Side-chain swaps in a nanobody against 4-oxalocrotonate tautomerase

A glutamine sat in the middle of this site on 4-oxalocrotonate tautomerase from Enterobacterales, offering hydrogen bonds from a helix lined with hydrophobic and acidic side chains. All structures and binding effects here were predicted, and none was measured.

Target sequence: MPGVTLTLSGSKNERLTKECVLLATQITCDILKKNSFETMVIVKYIDREDWFIDGKNLVEWGKNSFRLEVTVVDETCSKDQKAAYQKAIYTAMDQVIENLHPQSNVHVIDCKAASYGYTGITQEYRYQHKDEFY

Starting nanobody: EVQLVESGGGVVQPGGSLRLSCAASGFAVSASPLNWYRQAAGIERELIASILEDGSTTYVDSVKGRFTISRDNSENTMYLQMNSLRAEDTGLYYCAALVEDRRINNYAFYWGQGTLVTVSS

The two are predicted to dock like this:
Amino acid sequence: MPGVTLTLSGSKNERLTKECVLLATQITCDILKKNSFETMVIVKYIDREDWFIDGKNLVEWGKNSFRLEVTVVDETCSKDQKAAYQKAIYTAMDQVIENLHPQSNVHVIDCKAASYGYTGITQEYRYQHKDEFY
Amino acid sequence: EVQLVESGGGVVQPGGSLRLSCAASGFAVSASPLNWYRQAAGIERELIASILEDGSTTYVDSVKGRFTISRDNSENTMYLQMNSLRAEDTGLYYCAALVEDRRINNYAFYWGQGTLVTVSS
């Protein structure tokens, strides 16, 4: 069950939000081999004046940026999948975000199955009791 | 070489239907993220439908229930079935794919040239 937090620079833009959510979901599912109905995406916007790289804000850079964090169950995604995810996410965001700052980044966070879950049930419990949920 | 070619656009009355095709070459439609976009005059392109490798589909609200994205692996072609068309659906329709391109050791978006859909009385 992947949890994605996508932070975008600038003012809230409904079309950009919808496009990024669809692309992030698609790439998370197809590259990290996750189910779409288990993929959560939260989108945040931070003013360009408050977003600093090398001590300069994005207005001073004349750039936009993103930061994507995805939490996955540890040992379910290989190093090759994570590397492909880095490339695919950056490529997709560069397509839809103008003047993208190259320090825009993606974090794939492995989390032990006992350390997170949903519906009040850990991912460890779901793994051990698959018959109860399918 | 990766190519996408759209076809099936045309003029249709409100309430009518059209089926768009996106013929792909240089990659398998079964193995890549595939999307339909549309662009009305004077407006930025809008992502409207996506299909995942496992066959799951997603849509923006403005087309949900009216449009259906699908693919035919044997013909290496993606489709967009458009029903209950409205005047605001008029525009250029593009297929797009996110493909791992070994020539550049990276992913790239590939676009077709677009096919025009006009919904008018």

Numbering is sequential along each chain rather than by an antibody scheme. That glutamine, target Q26, met the nanobody's CDR1 and CDR2, while CDR3 lay along target A84 to Q95 and framework residues reached target R15 and E19. Every swap was made in the nanobody, and "the parent" means the best design at that point.

1. N35->Y and A108->Y changed a CDR1 hydrogen-bond partner of target Q26 and a CDR3 residue that grazed target T91. The predicted effect on binding was severely detrimental. No reliable complex emerged, so crowding by either ring was only a possible explanation.

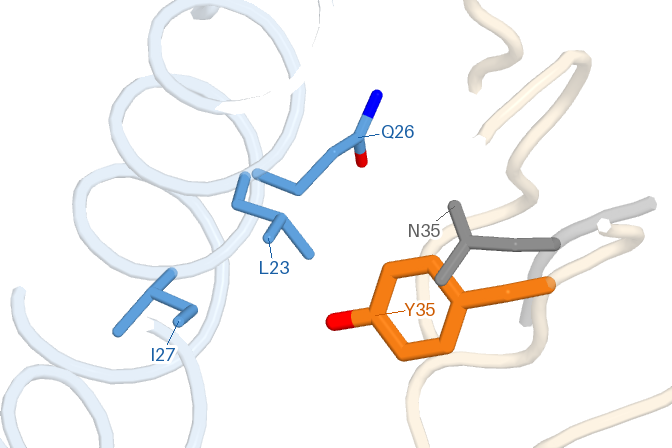
N35->Y beside target L23, Q26 and I27, with the old side chain gray, the new one orange and target residues blue. The close-ups each come from a single predicted structure, whose polar contacts are dashed; the text follows the consensus of the predictions, so the two can differ.

2. L52->I, N106->D and F109->E came together. In CDR2, L52 had rested on target Q26, C29 and D30; in CDR3, N106 had touched target K87, and F109 target L23, A92 and Q95. Binding was predicted to get much weaker. The pose was uncertain, though a charge beside hydrophobic target L23 could have been costly.

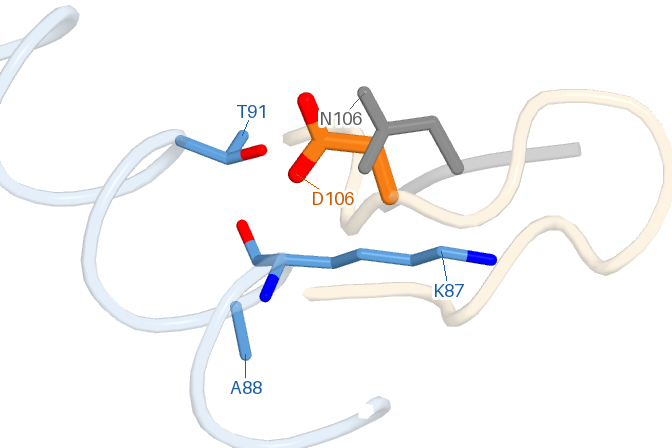
N106->D overlaid on the parent's pose, with target K87, A88 and T91.

3. P33->I replaced a CDR1 proline lying against target Q26 and D30. This mutant's modelled hold was much stronger, and it became the parent. Isoleucine kept both contacts and added target I27, suggesting that its branched side chain covered hydrophobic surface that proline had missed.

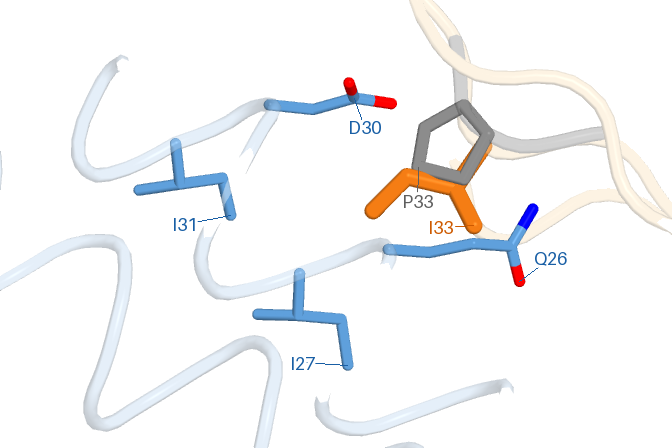
P33->I with target Q26, I27, D30 and I31.

4. I33->M, A108->Y and F109->Y altered, respectively, the packing on target Q26, I27 and D30, the glancing contact with target T91, and the ring on target L23, A92 and Q95. This mutant was expected to bind far less tightly than the parent. It had no dependable pose; A108->Y, shared with mutant 1, was a suspect but was never tested alone.

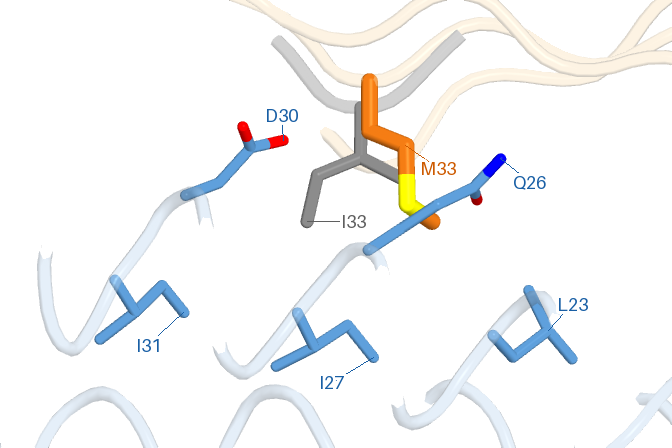
I33->M with target L23, Q26, I27, D30 and I31.

5. N35->F removed the amide that hydrogen-bonded to target Q26. Predicted affinity hardly departed from the parent's, and the parent stayed. The ring settled on target L23. Target Q26 gained a hydrogen bond from binder T58 but lost its contact with binder I33 and its bonds to the backbone of binder L34 and I51, so gains and losses plausibly cancelled.

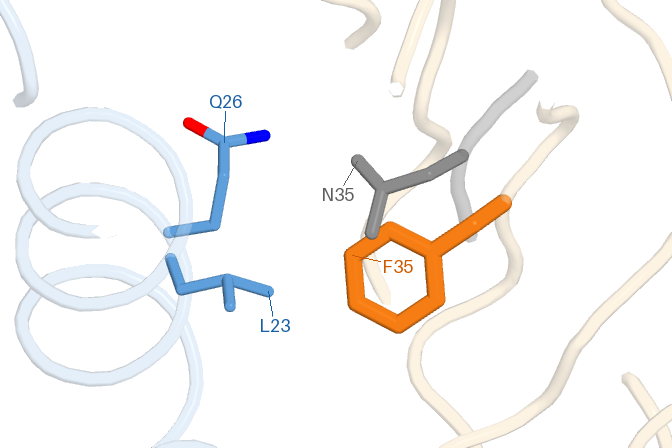
N35->F with target L23 and Q26.

6. I33->F, N106->E and F109->L were combined. I33 had covered target Q26, I27 and D30, N106 had brushed target K87 and T91, and F109 had met target L23, A92 and Q95. Against the parent, this mutant lost heavily on predicted binding. Without a trustworthy pose, the cause remained open.

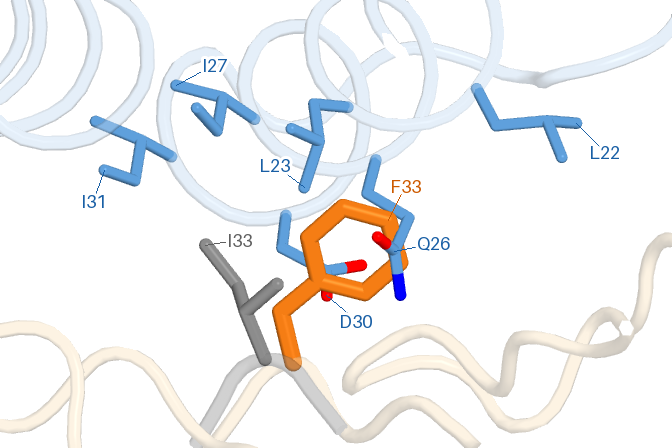
I33->F overlaid on the parent's pose, with target L22, L23, Q26, I27, D30 and I31.

7. E53->T and S56->T both sat in CDR2. E53 had formed a salt bridge with target K33 while pressing its negative charge close to target D30; S56 had skimmed target S36. The computed effect on binding was favorable, and both swaps were carried forward. T53 kept the packing and backbone bond to target D30 and added another hydrogen bond to it, while T56 made no lasting contact. Target Q26 traded its bonds to binder L34 and I51 for one to binder S50. Relief of charge repulsion was a plausible reason, though neither swap was isolated.

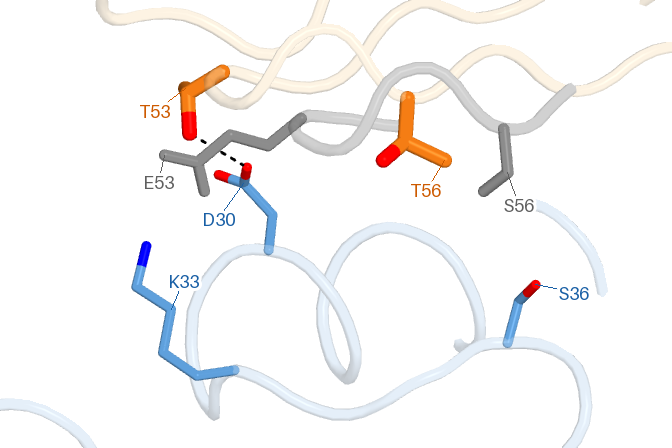
E53->T and S56->T with target D30, K33 and S36.

8. N35->Y and N105->D replaced hydrogen-bond partners of target Q26 and, in CDR3, of target K87. The predicted effect was weaker binding. D105 kept its backbone bond and formed a salt bridge with target K87, while Y35 leaned on target L23 and binder I33 lost target Q26. The charge pair may not have repaid the disruption around the glutamine.

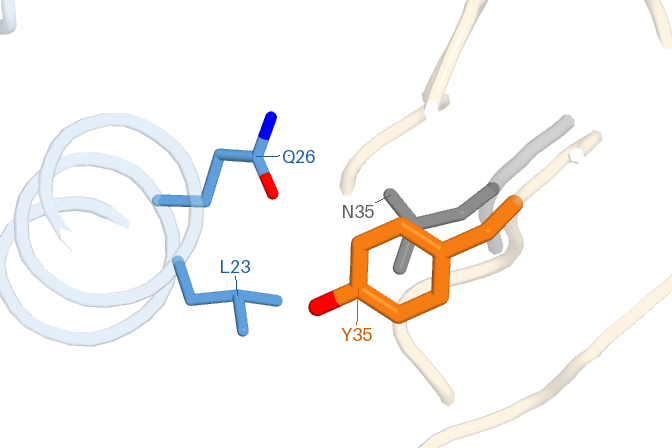
N35->Y with target L23 and Q26.

9. I33->R and F109->S changed the side chains resting on target Q26, I27 and D30 and on target Q95, respectively. The predicted hold was far weaker. No convincing pose was found, but both swaps made a hydrophobic contact residue polar, which could have undermined packing.

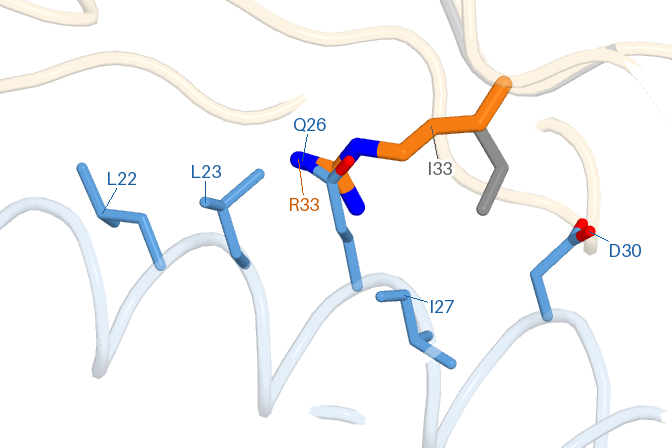
I33->R overlaid on the parent's pose, with target L22, L23, Q26, I27 and D30.

10. S50->G, A108->V and F109->Y changed a CDR2 hydrogen-bond partner of target Q26, a marginal neighbor of target T91 and the ring on target Q95. This mutant was expected to bind more tightly and became the parent. G50 only grazed target Q26, the other two kept their predecessors' contacts, and packing was lost between binder N106 and target K87 and between binder Y107 and target I31. These contacts did not explain the gain.

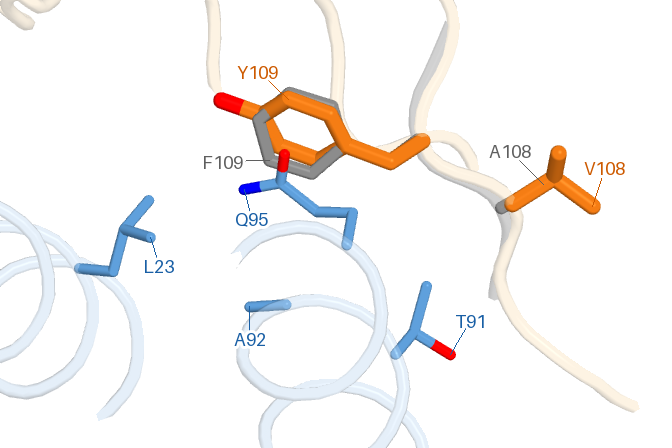
F109->Y and A108->V with target L23, T91, A92 and Q95.

11. L52->W and Y107->G were paired. L52 had touched target Q26 and D30, while Y107 in CDR3 had spanned target A84, K87, A88 and T91, with a backbone bond to the last. Predicted affinity declined steeply. The complex could not be placed reliably; glycine's missing ring and added flexibility, or tryptophan's bulk, could have been responsible.

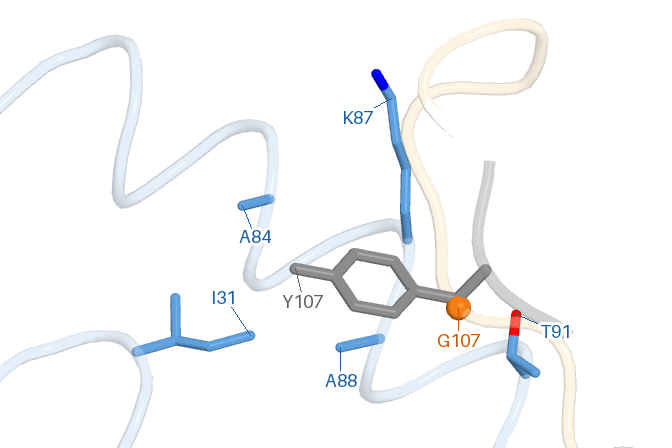
Y107->G overlaid on the parent's pose, with target I31, A84, K87, A88 and T91.

12. Y109->D replaced the ring lying on target Q95. Against the parent, it was predicted to lose by a wide margin. Aspartate still reached target Q95, although binder Y37 stopped packing against target E19. A short, charged group probably covered less surface than a ring and cost more to strip of water.

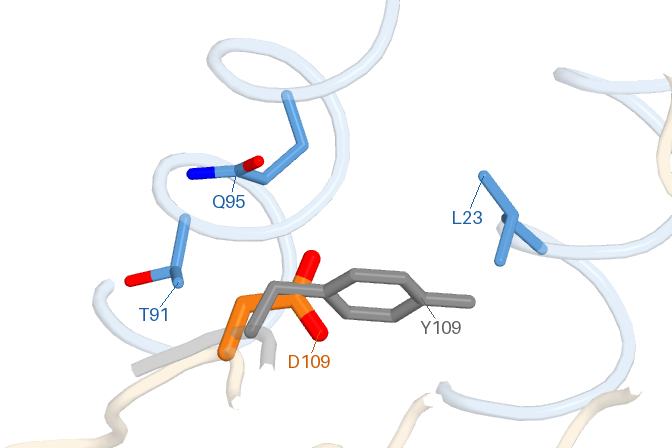
Y109->D with target L23, T91 and Q95.

13. T53->K, N105->D and Y109->T replaced residues hydrogen-bonded to target D30 and K87 and packed against target Q95, in that order. The modelled effect was strongly detrimental. Two swaps offered complementary charges, yet no credible pose resulted. Losing the ring at binder position 109 was one possible cause, consistent with mutant 12.

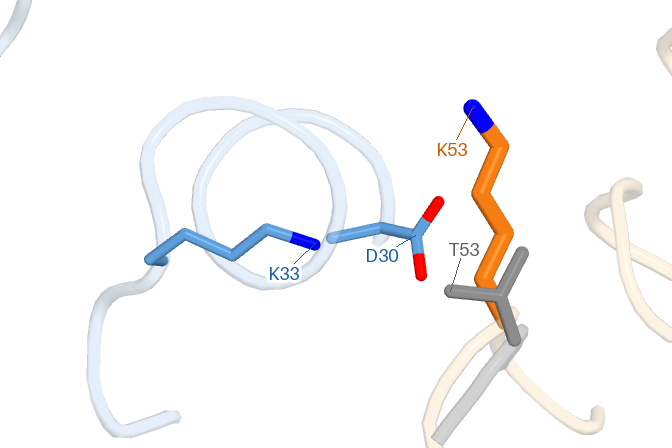
T53->K overlaid on the parent's pose, with target D30 and K33.

14. L52->Y and Y107->F changed the leucine on target Q26 and D30 and the tyrosine across target A84, K87, A88 and T91. The computed effect was far weaker binding. F107 kept those contacts and added target I31, while Y52 touched target Q26, C29 and S36 but left D30. Binder T58 and W111 also gained contacts, so the loss was hard to explain; leaving target D30 or dropping the Y107 hydroxyl may have mattered.

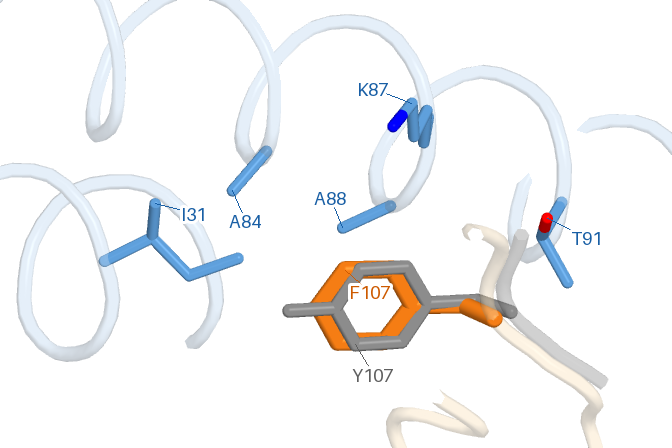
Y107->F with target I31, A84, K87, A88 and T91.

15. I33->V trimmed one carbon from the side chain on target Q26, I27 and D30. The computed hold was weaker. Valine kept target Q26 and D30 but, like proline, missed I27, supporting the idea that this reach mattered.

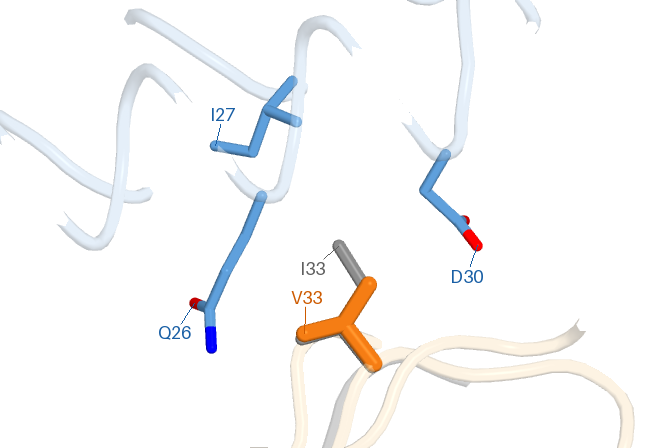
I33->V with target Q26, I27 and D30.

16. N106->V replaced a CDR3 residue that only brushed target K87 and T91. Taken alone, this swap was predicted to loosen binding. Valine made no steady contact, and its branching may have suited the loop's shape less well than asparagine.

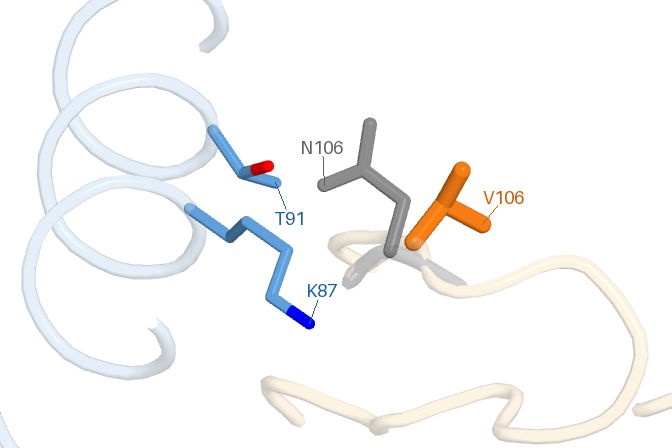
N106->V with target K87 and T91.

The best design was mutant 10, predicted to bind far better than the start. It carried P33->I, S50->G, E53->T, S56->T, A108->V and F109->Y.

Final nanobody: EVQLVESGGGVVQPGGSLRLSCAASGFAVSASILNWYRQAAGIERELIAGILTDGTTTYVDSVKGRFTISRDNSENTMYLQMNSLRAEDTGLYYCAALVEDRRINNYVYYWGQGTLVTVSS

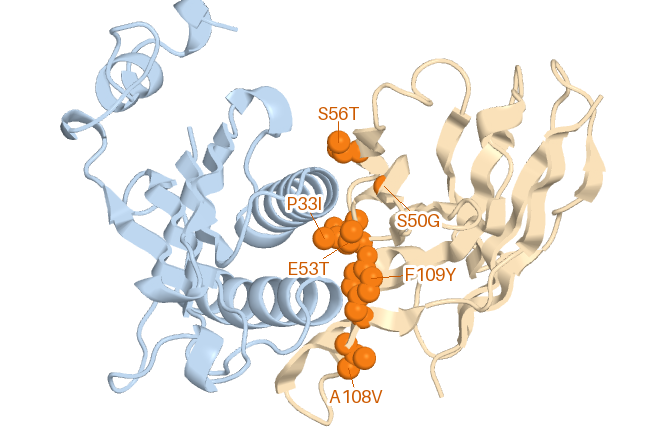
The final complex, with the target pale blue, the binder pale orange and side chains that differ from the start as orange spheres.

For this target, the predictions most clearly favored isoleucine at binder position 33, long enough to reach target I27, and an aromatic ring at 109 against target Q95. Combined swaps also pointed to leucine at 52, a small neutral hydrogen-bonding residue at 53 beside target D30, and tyrosine at 107 across target A84 to T91. Binder N35 and N105 supplied hydrogen bonds to target Q26 and K87, although phenylalanine was tolerated at 35. Binder Y37, E44, L47 and L98 completed the interface but were never varied.

The predictions disfavored valine at binder positions 33 and 106 and aspartate at 109. With less certain blame, they also went against large rings at 52 or 108, other nonaromatic residues at 109, and mutants that added charges opposite target D30 or K87.